# Mutating an antibody Fv against a Streptomyces ANTAR domain protein

Target, an ANTAR domain protein from Streptomyces (possibly a single domain of it): MTTIPHPAVPPLDDDLADRIADLRGIHRGIDLILDGARHLALSELTLDQTQTLLSTIAGNGGVDVLDVLAQLVRRLTDPAQNPSLRALDPDVQKAVQRLGERHAYETAAYTPRDCPPEAAALIDGLPPATHAAITPTQEHTS

Starting Fv, with heavy (H:) and light (L:) chains each numbered sequentially: VH: EVQLVESGGGLVQPGGSLRLSCAASGFTVSETEMHWVRQAPGKGLEWVGALFPNGRTQYNSNLKSRFTISRDTSKNTVYLQMNSLRAEDTAVYYCARIQIVDVFRYRSYWGQGTLVTVSS VL: DIQMTQSPSSLSASVGDRVTITCRASESVILGLSWYQQKPGKAPKLLIYNADSLESGVPSRFSGSGSGTDFTLTISSLQPEDFATYYCKQAFSTPFTFGQGTKVEIK

The predicted pose of the binder on its target:
């Protein structure tokens, strides 16, 4: 059984497809992340789902998927959480851990998150009969 | 030359509201961390909160519900909106820029502060 | 929240003395420990960042050390211009927090 809402979802653009292909096969865990990204890109989404996904991936004022990936890097650079690092000199272990902590800090504080919420706000303003009345948004500038 | 000038302080009654301004020159406020730090008379420094380059904010846990940090990039100015003010909010409020120079180094730049007095 | 406890709260010393101020964190601070100097009526000034790195233009008599939960600021030979209050600050985990301060008086 196949149901295709209109309009149909096009195949992946070259930029996304190439980046997925470049990373496939490194580790099963990475392949699962890439499979998830591909699935989202090819899903038939409503406007409301599109707003939610934009905020969840890279626009949540609290936690988003970019933060989760940064916390994974933080974990992998912590010798207490990743025993493979314990073979390194203690000074190198400390430096690696500090870099992972800095990465998590910079992802939370510096990595851009403005555009997805702004896009979500514009989506709310489009069709008045769709979701605008149920999911009001704040003005994007203050 | 980097300069930060706070303004908007003054006398306000408990329960009132006040908006402080931090006018910046010599750099662009949206490209760096902008912090508010306060100091009650005769007391130590207390971090109030920060607005980060990507627009995220973080606050002192005790102040989170009452204080909001924002910016207006066209005026190169950062704001601290303070609501439901209490006597313990009486302090000099400093605006500070934290510039990360590389992964492990940073610079800090401070204004002269503006006094907020909350009393009936 | 990570709490920062300084000791002593105040001290009095002579010009030329070695002065040591300590700062204890309630949890490990892996990155972002700094020391500030504040003179009366002035904004704080950064002296030391990342526990042991001297800010540009700060005299070499100032040094920082420590890691984890225990950090130290040392003034190797106290000068009259070092009369001030000193604060440690952690910028490792939000909310960022300061120690309560150490007032240094010159005799």

All structures and binding effects here are computed estimates that only experiments could confirm.

## 1. L:Ser93 to Glu

Should L:Ser93 to Glu be adopted, the target was predicted to be held far more weakly than by the starting design, the initial reference. This CDR-L3 serine had no steady target contact, and the variant could not be docked reliably, so the contacts left the drop unexplained.

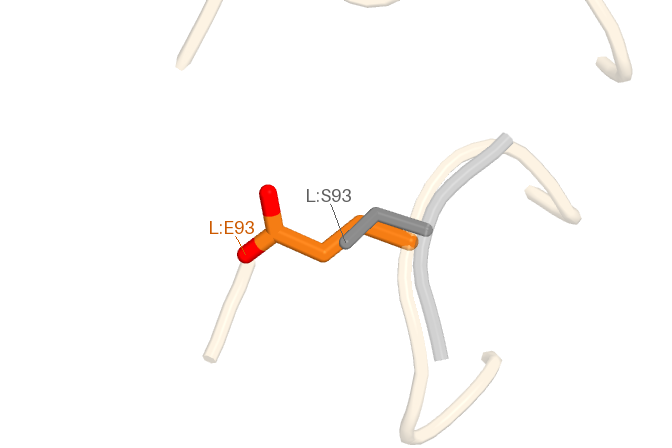
L:Ser93 to Glu overlaid on the earlier pose, old side chain gray and new orange, with no target residues (otherwise blue) near enough to draw. Dashes in these pictures mark polar contacts in a single prediction; some don't hold up in repeat predictions, and the text doesn't count them.

## 2. L:Asn50 to Asp

L:Asn50 to Asp weakened predicted binding. The CDR-L2 asparagine had only grazed target Arg98. A carboxylate could in principle pair with that arginine, but no dependable pose emerged to support the idea.

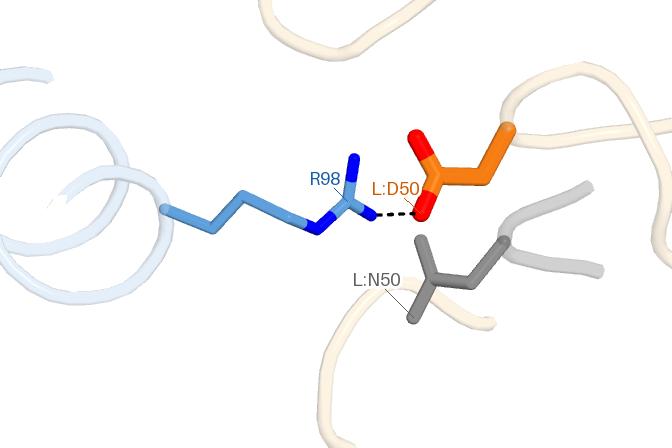
L:Asn50 to Asp, with target Arg98.

## 3. H:Glu33 to Phe

H:Glu33 to Phe was expected to weaken binding greatly. In CDR-H1, the glutamate had hydrogen-bonded to target Tyr105 and Tyr110 and rested against both. The variant's placement was uncertain, but losing an acceptor for the tyrosine hydroxyls was a likely cost.

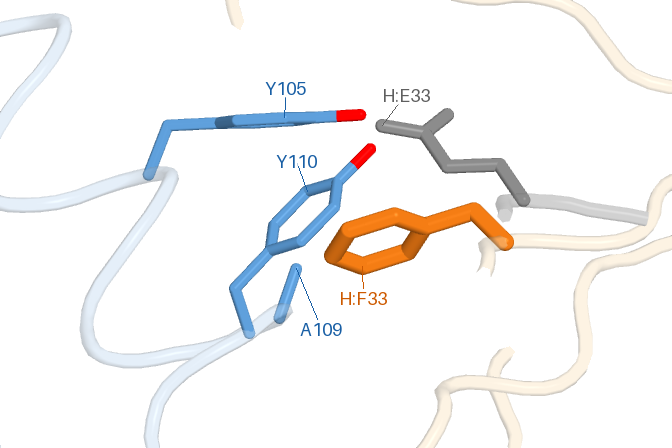
L-chain aside, H:Glu33 to Phe overlaid on the earlier pose, with target Tyr105, Ala109 and Tyr110.

## 4. L:Asn50 to Asp and L:Ser93 to Glu

The variant combining L:Asn50 to Asp and L:Ser93 to Glu was a much weaker predicted binder than the reference. Neither original residue had contributed much contact, and the complex remained unresolved. The two acidic mutations did not rescue each other.

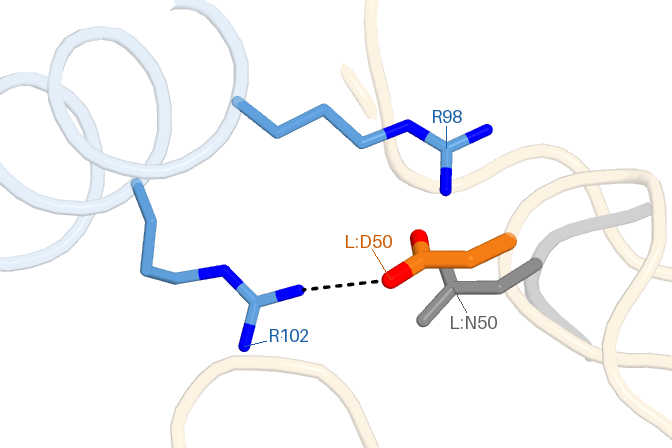
L:Asn50 to Asp, with target Arg98 and Arg102.

## 5. L:Ile30 to Asp

In the L:Ile30 to Asp variant, modelled recognition of the target was poorer. The CDR-L1 isoleucine had lain against target Gln97, Arg98 and Glu101. No trustworthy pose resulted, though aspartate would offer less nonpolar surface and might be repelled by Glu101.

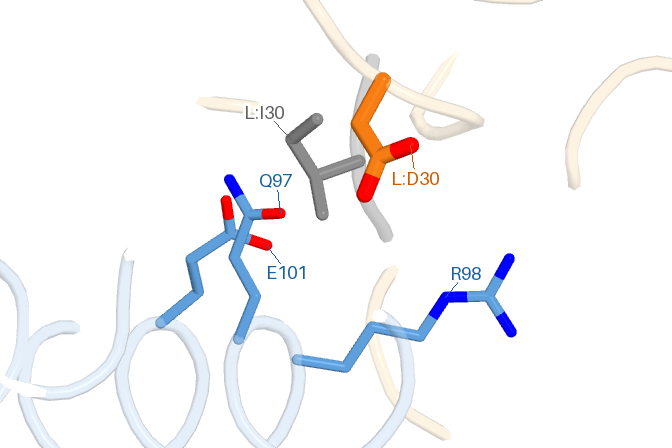
L:Ile30 to Asp, with target Gln97, Arg98 and Glu101.

## 6. L:Leu31 to Met and L:Ser93 to Glu

Taken together, L:Leu31 to Met and L:Ser93 to Glu appeared to disfavor predicted binding strongly. The CDR-L1 leucine had leaned on target Arg98 and Arg102, and the new contacts could not be established. Since L:Glu93 alone had fared similarly, the methionine could not be blamed.

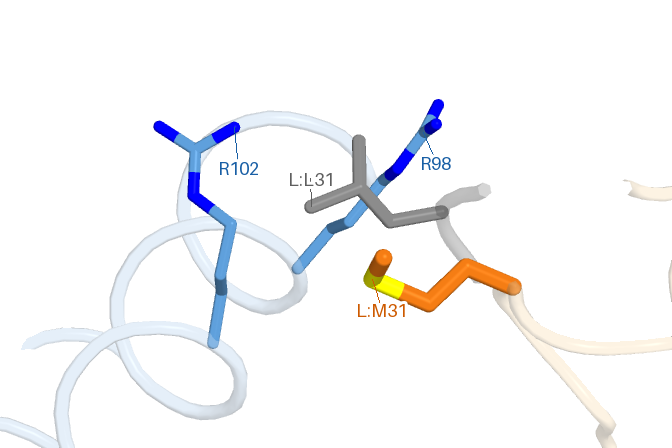
L:Leu31 to Met, with target Arg98 and Arg102.

## 7. L:Phe92 to Trp

With L:Phe92 to Trp, the target was expected to be held much more weakly. This CDR-L3 phenylalanine had sat against target Glu101. The larger indole may not have fitted, although no reliable structure was available to check.

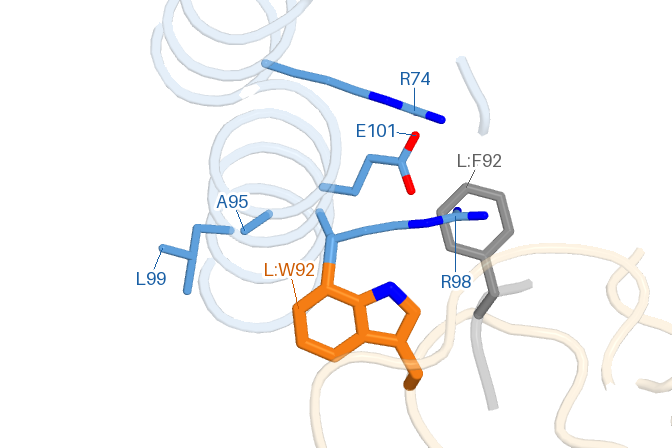
L:Phe92 to Trp, with target Arg74, Arg98, Glu101 and neighbors.

## 8. H:Pro53 to Phe

H:Pro53 to Phe sharply weakened computed binding. The proline had nestled against target Tyr110, and the variant found no convincing pose. Phenylalanine may have crowded the tyrosine or removed a useful constraint on CDR-H2.

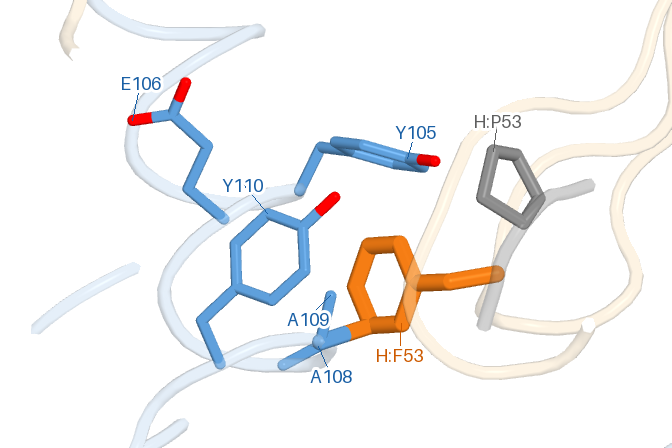
H:Pro53 to Phe, with target Tyr105, Ala109, Tyr110 and neighbors.

## 9. H:Glu33 to Met, L:Ile30 to Ser and L:Leu31 to Ile

H:Glu33 to Met, L:Ile30 to Ser and L:Leu31 to Ile were together expected to weaken binding severely. Methionine would forfeit the glutamate's hydrogen bonds to the target tyrosines, while the CDR-L1 mutations reshaped the surface facing target Arg98. The binding mode was unclear, and the effects were inseparable.

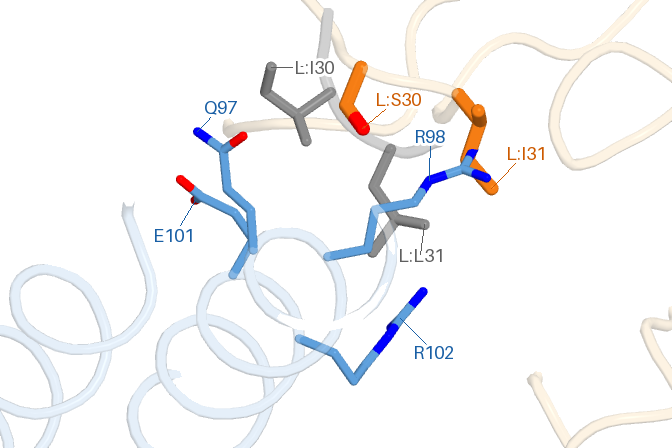
L:Leu31 to Ile and L:Ile30 to Ser overlaid on the earlier pose, with target Gln97, Arg98, Glu101 and Arg102.

## 10. H:Glu33 to Ala, H:Phe52 to Leu and H:Val103 to Leu

The variant with H:Glu33 to Ala, H:Phe52 to Leu and H:Val103 to Leu was a far weaker modelled binder than the reference. H:Phe52 in CDR-H2 had covered target Ala109, and the H:Val103 backbone in CDR-H3 had hydrogen-bonded to target Arg102. No credible pose emerged. Losing H:Glu33 was again a plausible cause, though not isolated here.

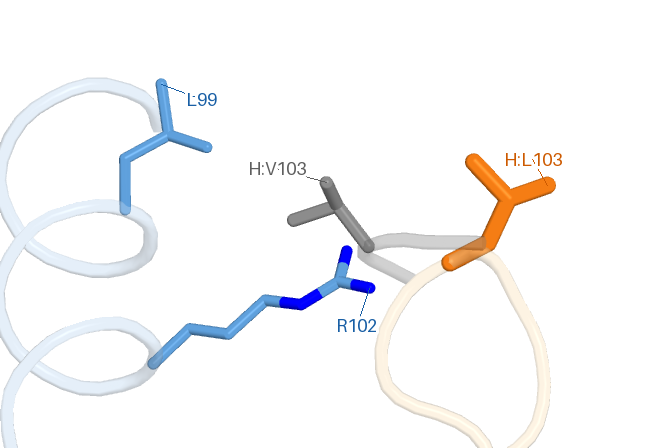
H:Val103 to Leu, with target Leu99 and Arg102.

## 11. H:Ile100 to Gly, L:Asn50 to Asp and L:Phe92 to Lys

With H:Ile100 to Gly, L:Asn50 to Asp and L:Phe92 to Lys, predicted recognition was better, and this variant became the reference. The pose shifted. In CDR-H3, the isoleucine's contact with target Tyr110 gave way to a hydrogen bond from the glycine backbone to target Tyr105. L:Asp50 formed a salt bridge with target Arg98. L:Lys92 lay against target Arg74 and bonded to it through its backbone, replacing the phenylalanine's contact with Glu101.

Elsewhere, H:Arg56, H:Val101 and H:Val103 gained contact with target Asn60, Tyr105 and Glu106, respectively, while H:Phe104 left target Leu99. No single mutation could be credited. Because L:Asp50 had been unfavorable alone, its salt bridge probably depended on the new pose.

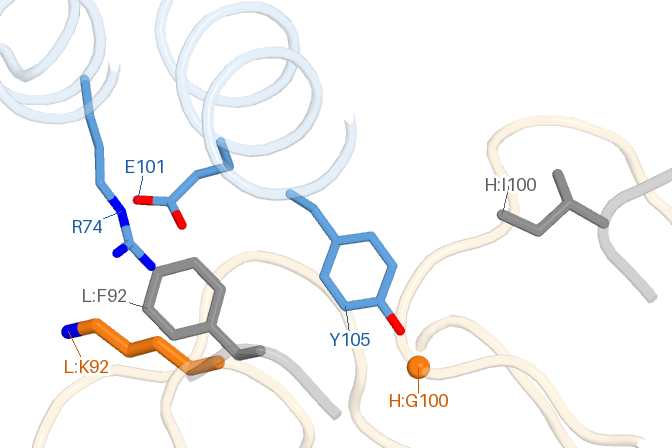
L:Phe92 to Lys and H:Ile100 to Gly, the old binder overlaid on the new pose, with target Arg74, Glu101 and Tyr105.

## 12. H:Ile98 to Leu, L:Leu31 to Met and L:Ser93 to Glu

As a set, H:Ile98 to Leu, L:Leu31 to Met and L:Ser93 to Glu appeared roughly binding-neutral in the model and were not kept. Methionine preserved the leucine's contacts with target Arg98, Glu101 and Arg102. Neither H:98, in CDR-H3, nor L:93 engaged the target steadily before or after. The light-chain pair that had been so costly in variant 6 was tolerated in this background.

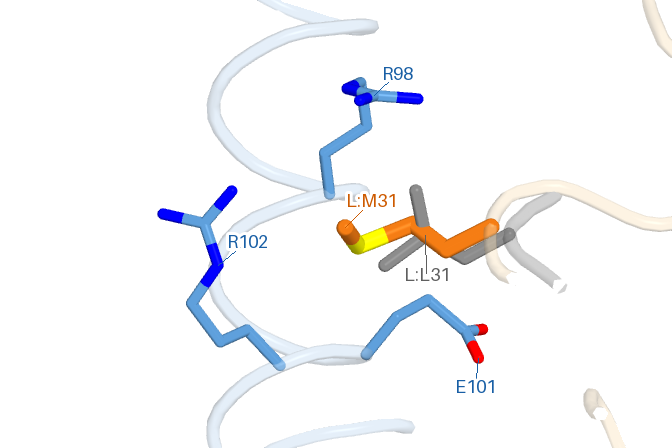
L:Leu31 to Met, with target Arg98, Glu101 and Arg102.

## 13. H:Gly100 to Tyr and L:Leu31 to Ile

Should H:Gly100 to Tyr and L:Leu31 to Ile be adopted, the predicted hold on the target would be far weaker. The variant could not be positioned with confidence. Tyrosine may have obstructed the backbone's close approach to target Tyr105, or beta-branched isoleucine may have fitted poorly against target Arg98, Glu101 and Arg102.

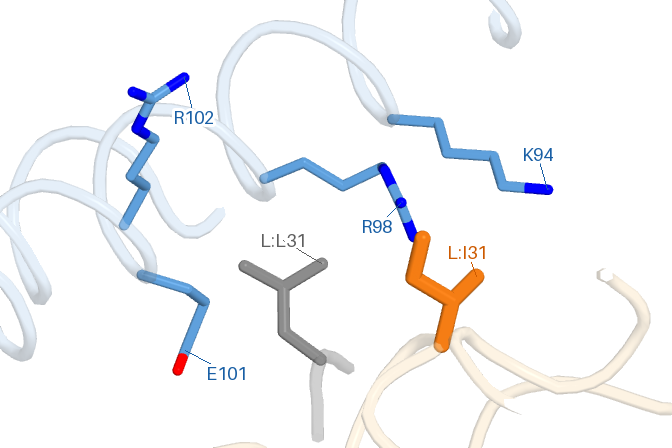
L:Leu31 to Ile overlaid on the earlier pose, with target Lys94, Arg98, Glu101 and Arg102.

## 14. H:Gly55 to Leu, H:Arg56 to Asn and L:Phe96 to Leu

H:Gly55 to Leu, H:Arg56 to Asn and L:Phe96 to Leu together greatly weakened predicted binding, leaving the pose undetermined. In CDR-H2, the glycine had just brushed target Asp114. The arginine had formed a salt bridge with target Asp67 and hydrogen bonds to the Gly62 and Ala108 backbones, despite the like charge of nearby Arg113. Short, neutral asparagine could hardly reproduce that network. However, L:Phe96 in CDR-L3 had also supported target Tyr105, so the cause remained open.

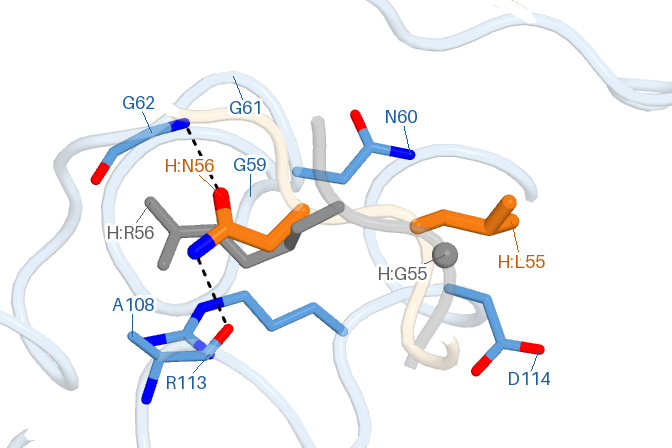
H:Arg56 to Asn and H:Gly55 to Leu, with target Asn60, Gly62, Ala108, Arg113, Asp114 and neighbors.

## 15. L:Pro95 to Val

L:Pro95 to Val was expected to improve binding and was carried into the reference. Neither residue at this CDR-L3 position contacted the target steadily, so the effect was presumably indirect, perhaps through relaxing the loop. H:Arg105 gained a salt bridge with target Glu106 and contact with target Tyr110, which also hydrogen-bonded to H:Tyr106. In exchange, H:Val103 lost contact with both target residues, and L:Lys92 lost its backbone bond to Arg74.

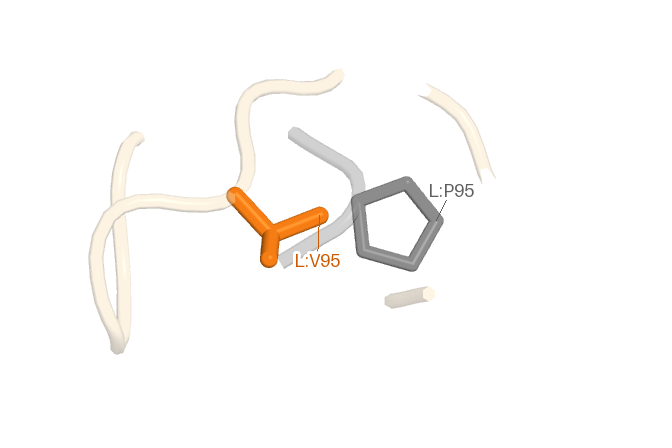
L:Pro95 to Val, with no target residue near enough to draw.

## 16. H:Ile98 to Leu and L:Ser93 to Glu

The variant with H:Ile98 to Leu and L:Ser93 to Glu was a stronger predicted binder than the reference, and both mutations were kept. H:98 still made no steady target contact. L:Ser93 by now hydrogen-bonded to target Arg74; glutamate made this a salt bridge and added a hydrogen bond to target Gln71, despite approaching the like-charged Glu101. These contacts plausibly explained the gain, although the leucine's share was not isolated. Earlier backgrounds had apparently not positioned L:93 to reach Arg74.

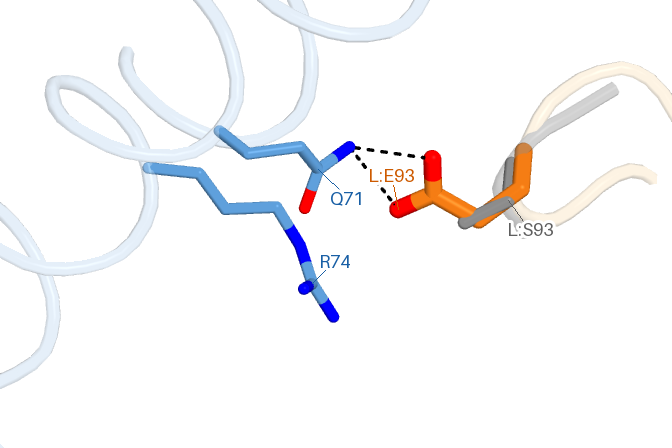
L:Ser93 to Glu, with target Gln71 and Arg74.

## The resulting design

Variant 16 was the best overall, with far better predicted binding than the start and a moderately confident modelled interface. It carried H:Ile98 to Leu, H:Ile100 to Gly, L:Asn50 to Asp, L:Phe92 to Lys, L:Ser93 to Glu and L:Pro95 to Val.

Final sequence: VH: EVQLVESGGGLVQPGGSLRLSCAASGFTVSETEMHWVRQAPGKGLEWVGALFPNGRTQYNSNLKSRFTISRDTSKNTVYLQMNSLRAEDTAVYYCARLQGVDVFRYRSYWGQGTLVTVSS VL: DIQMTQSPSSLSASVGDRVTITCRASESVILGLSWYQQKPGKAPKLLIYDADSLESGVPSRFSGSGSGTDFTLTISSLQPEDFATYYCKQAKETVFTFGQGTKVEIK

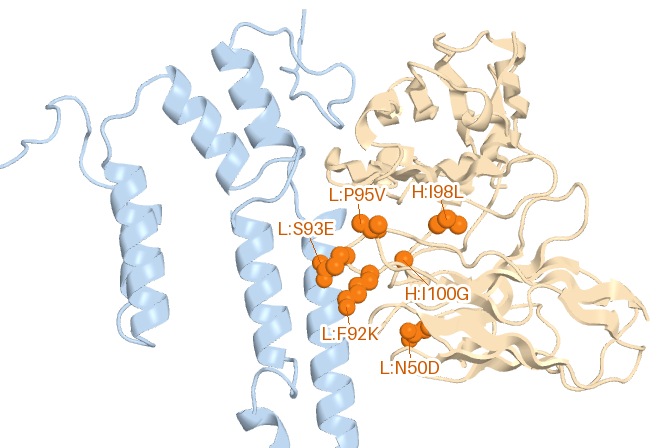
The final complex, target pale blue and binder pale orange, with side chains that differ from the start as orange spheres.

## What the predictions favor

The modelled interface centered on target Tyr105 and Tyr110. The predictions favored a hydrogen-bond acceptor for both at H:Glu33, a minimal residue at H:Gly100, and close packing from H:Pro53, H:Val101 and L:Phe96. H:Asn54 bonded to the target backbone at Ala108, Ala109 and Thr111, while aliphatic L:Ile30 and L:Leu31 covered the helix around Arg98.

Around this core, the models favored complementary charges: H:Arg56 for target Asp67, H:Arg105 for Glu106, L:Asp50 for Arg98 and L:Glu93 for Arg74. The two acids featured in gains only alongside other mutations, including those that shifted the pose, so nearby opposite charge was not enough.

The predictions argued against replacing H:Glu33 with nonpolar residues, putting an acid at L:30, or placing larger aromatics at H:53 or L:92. Bulk at H:100, isoleucine at L:31 and shortening H:Arg56 also looked risky, though these mutations were tested only in combination.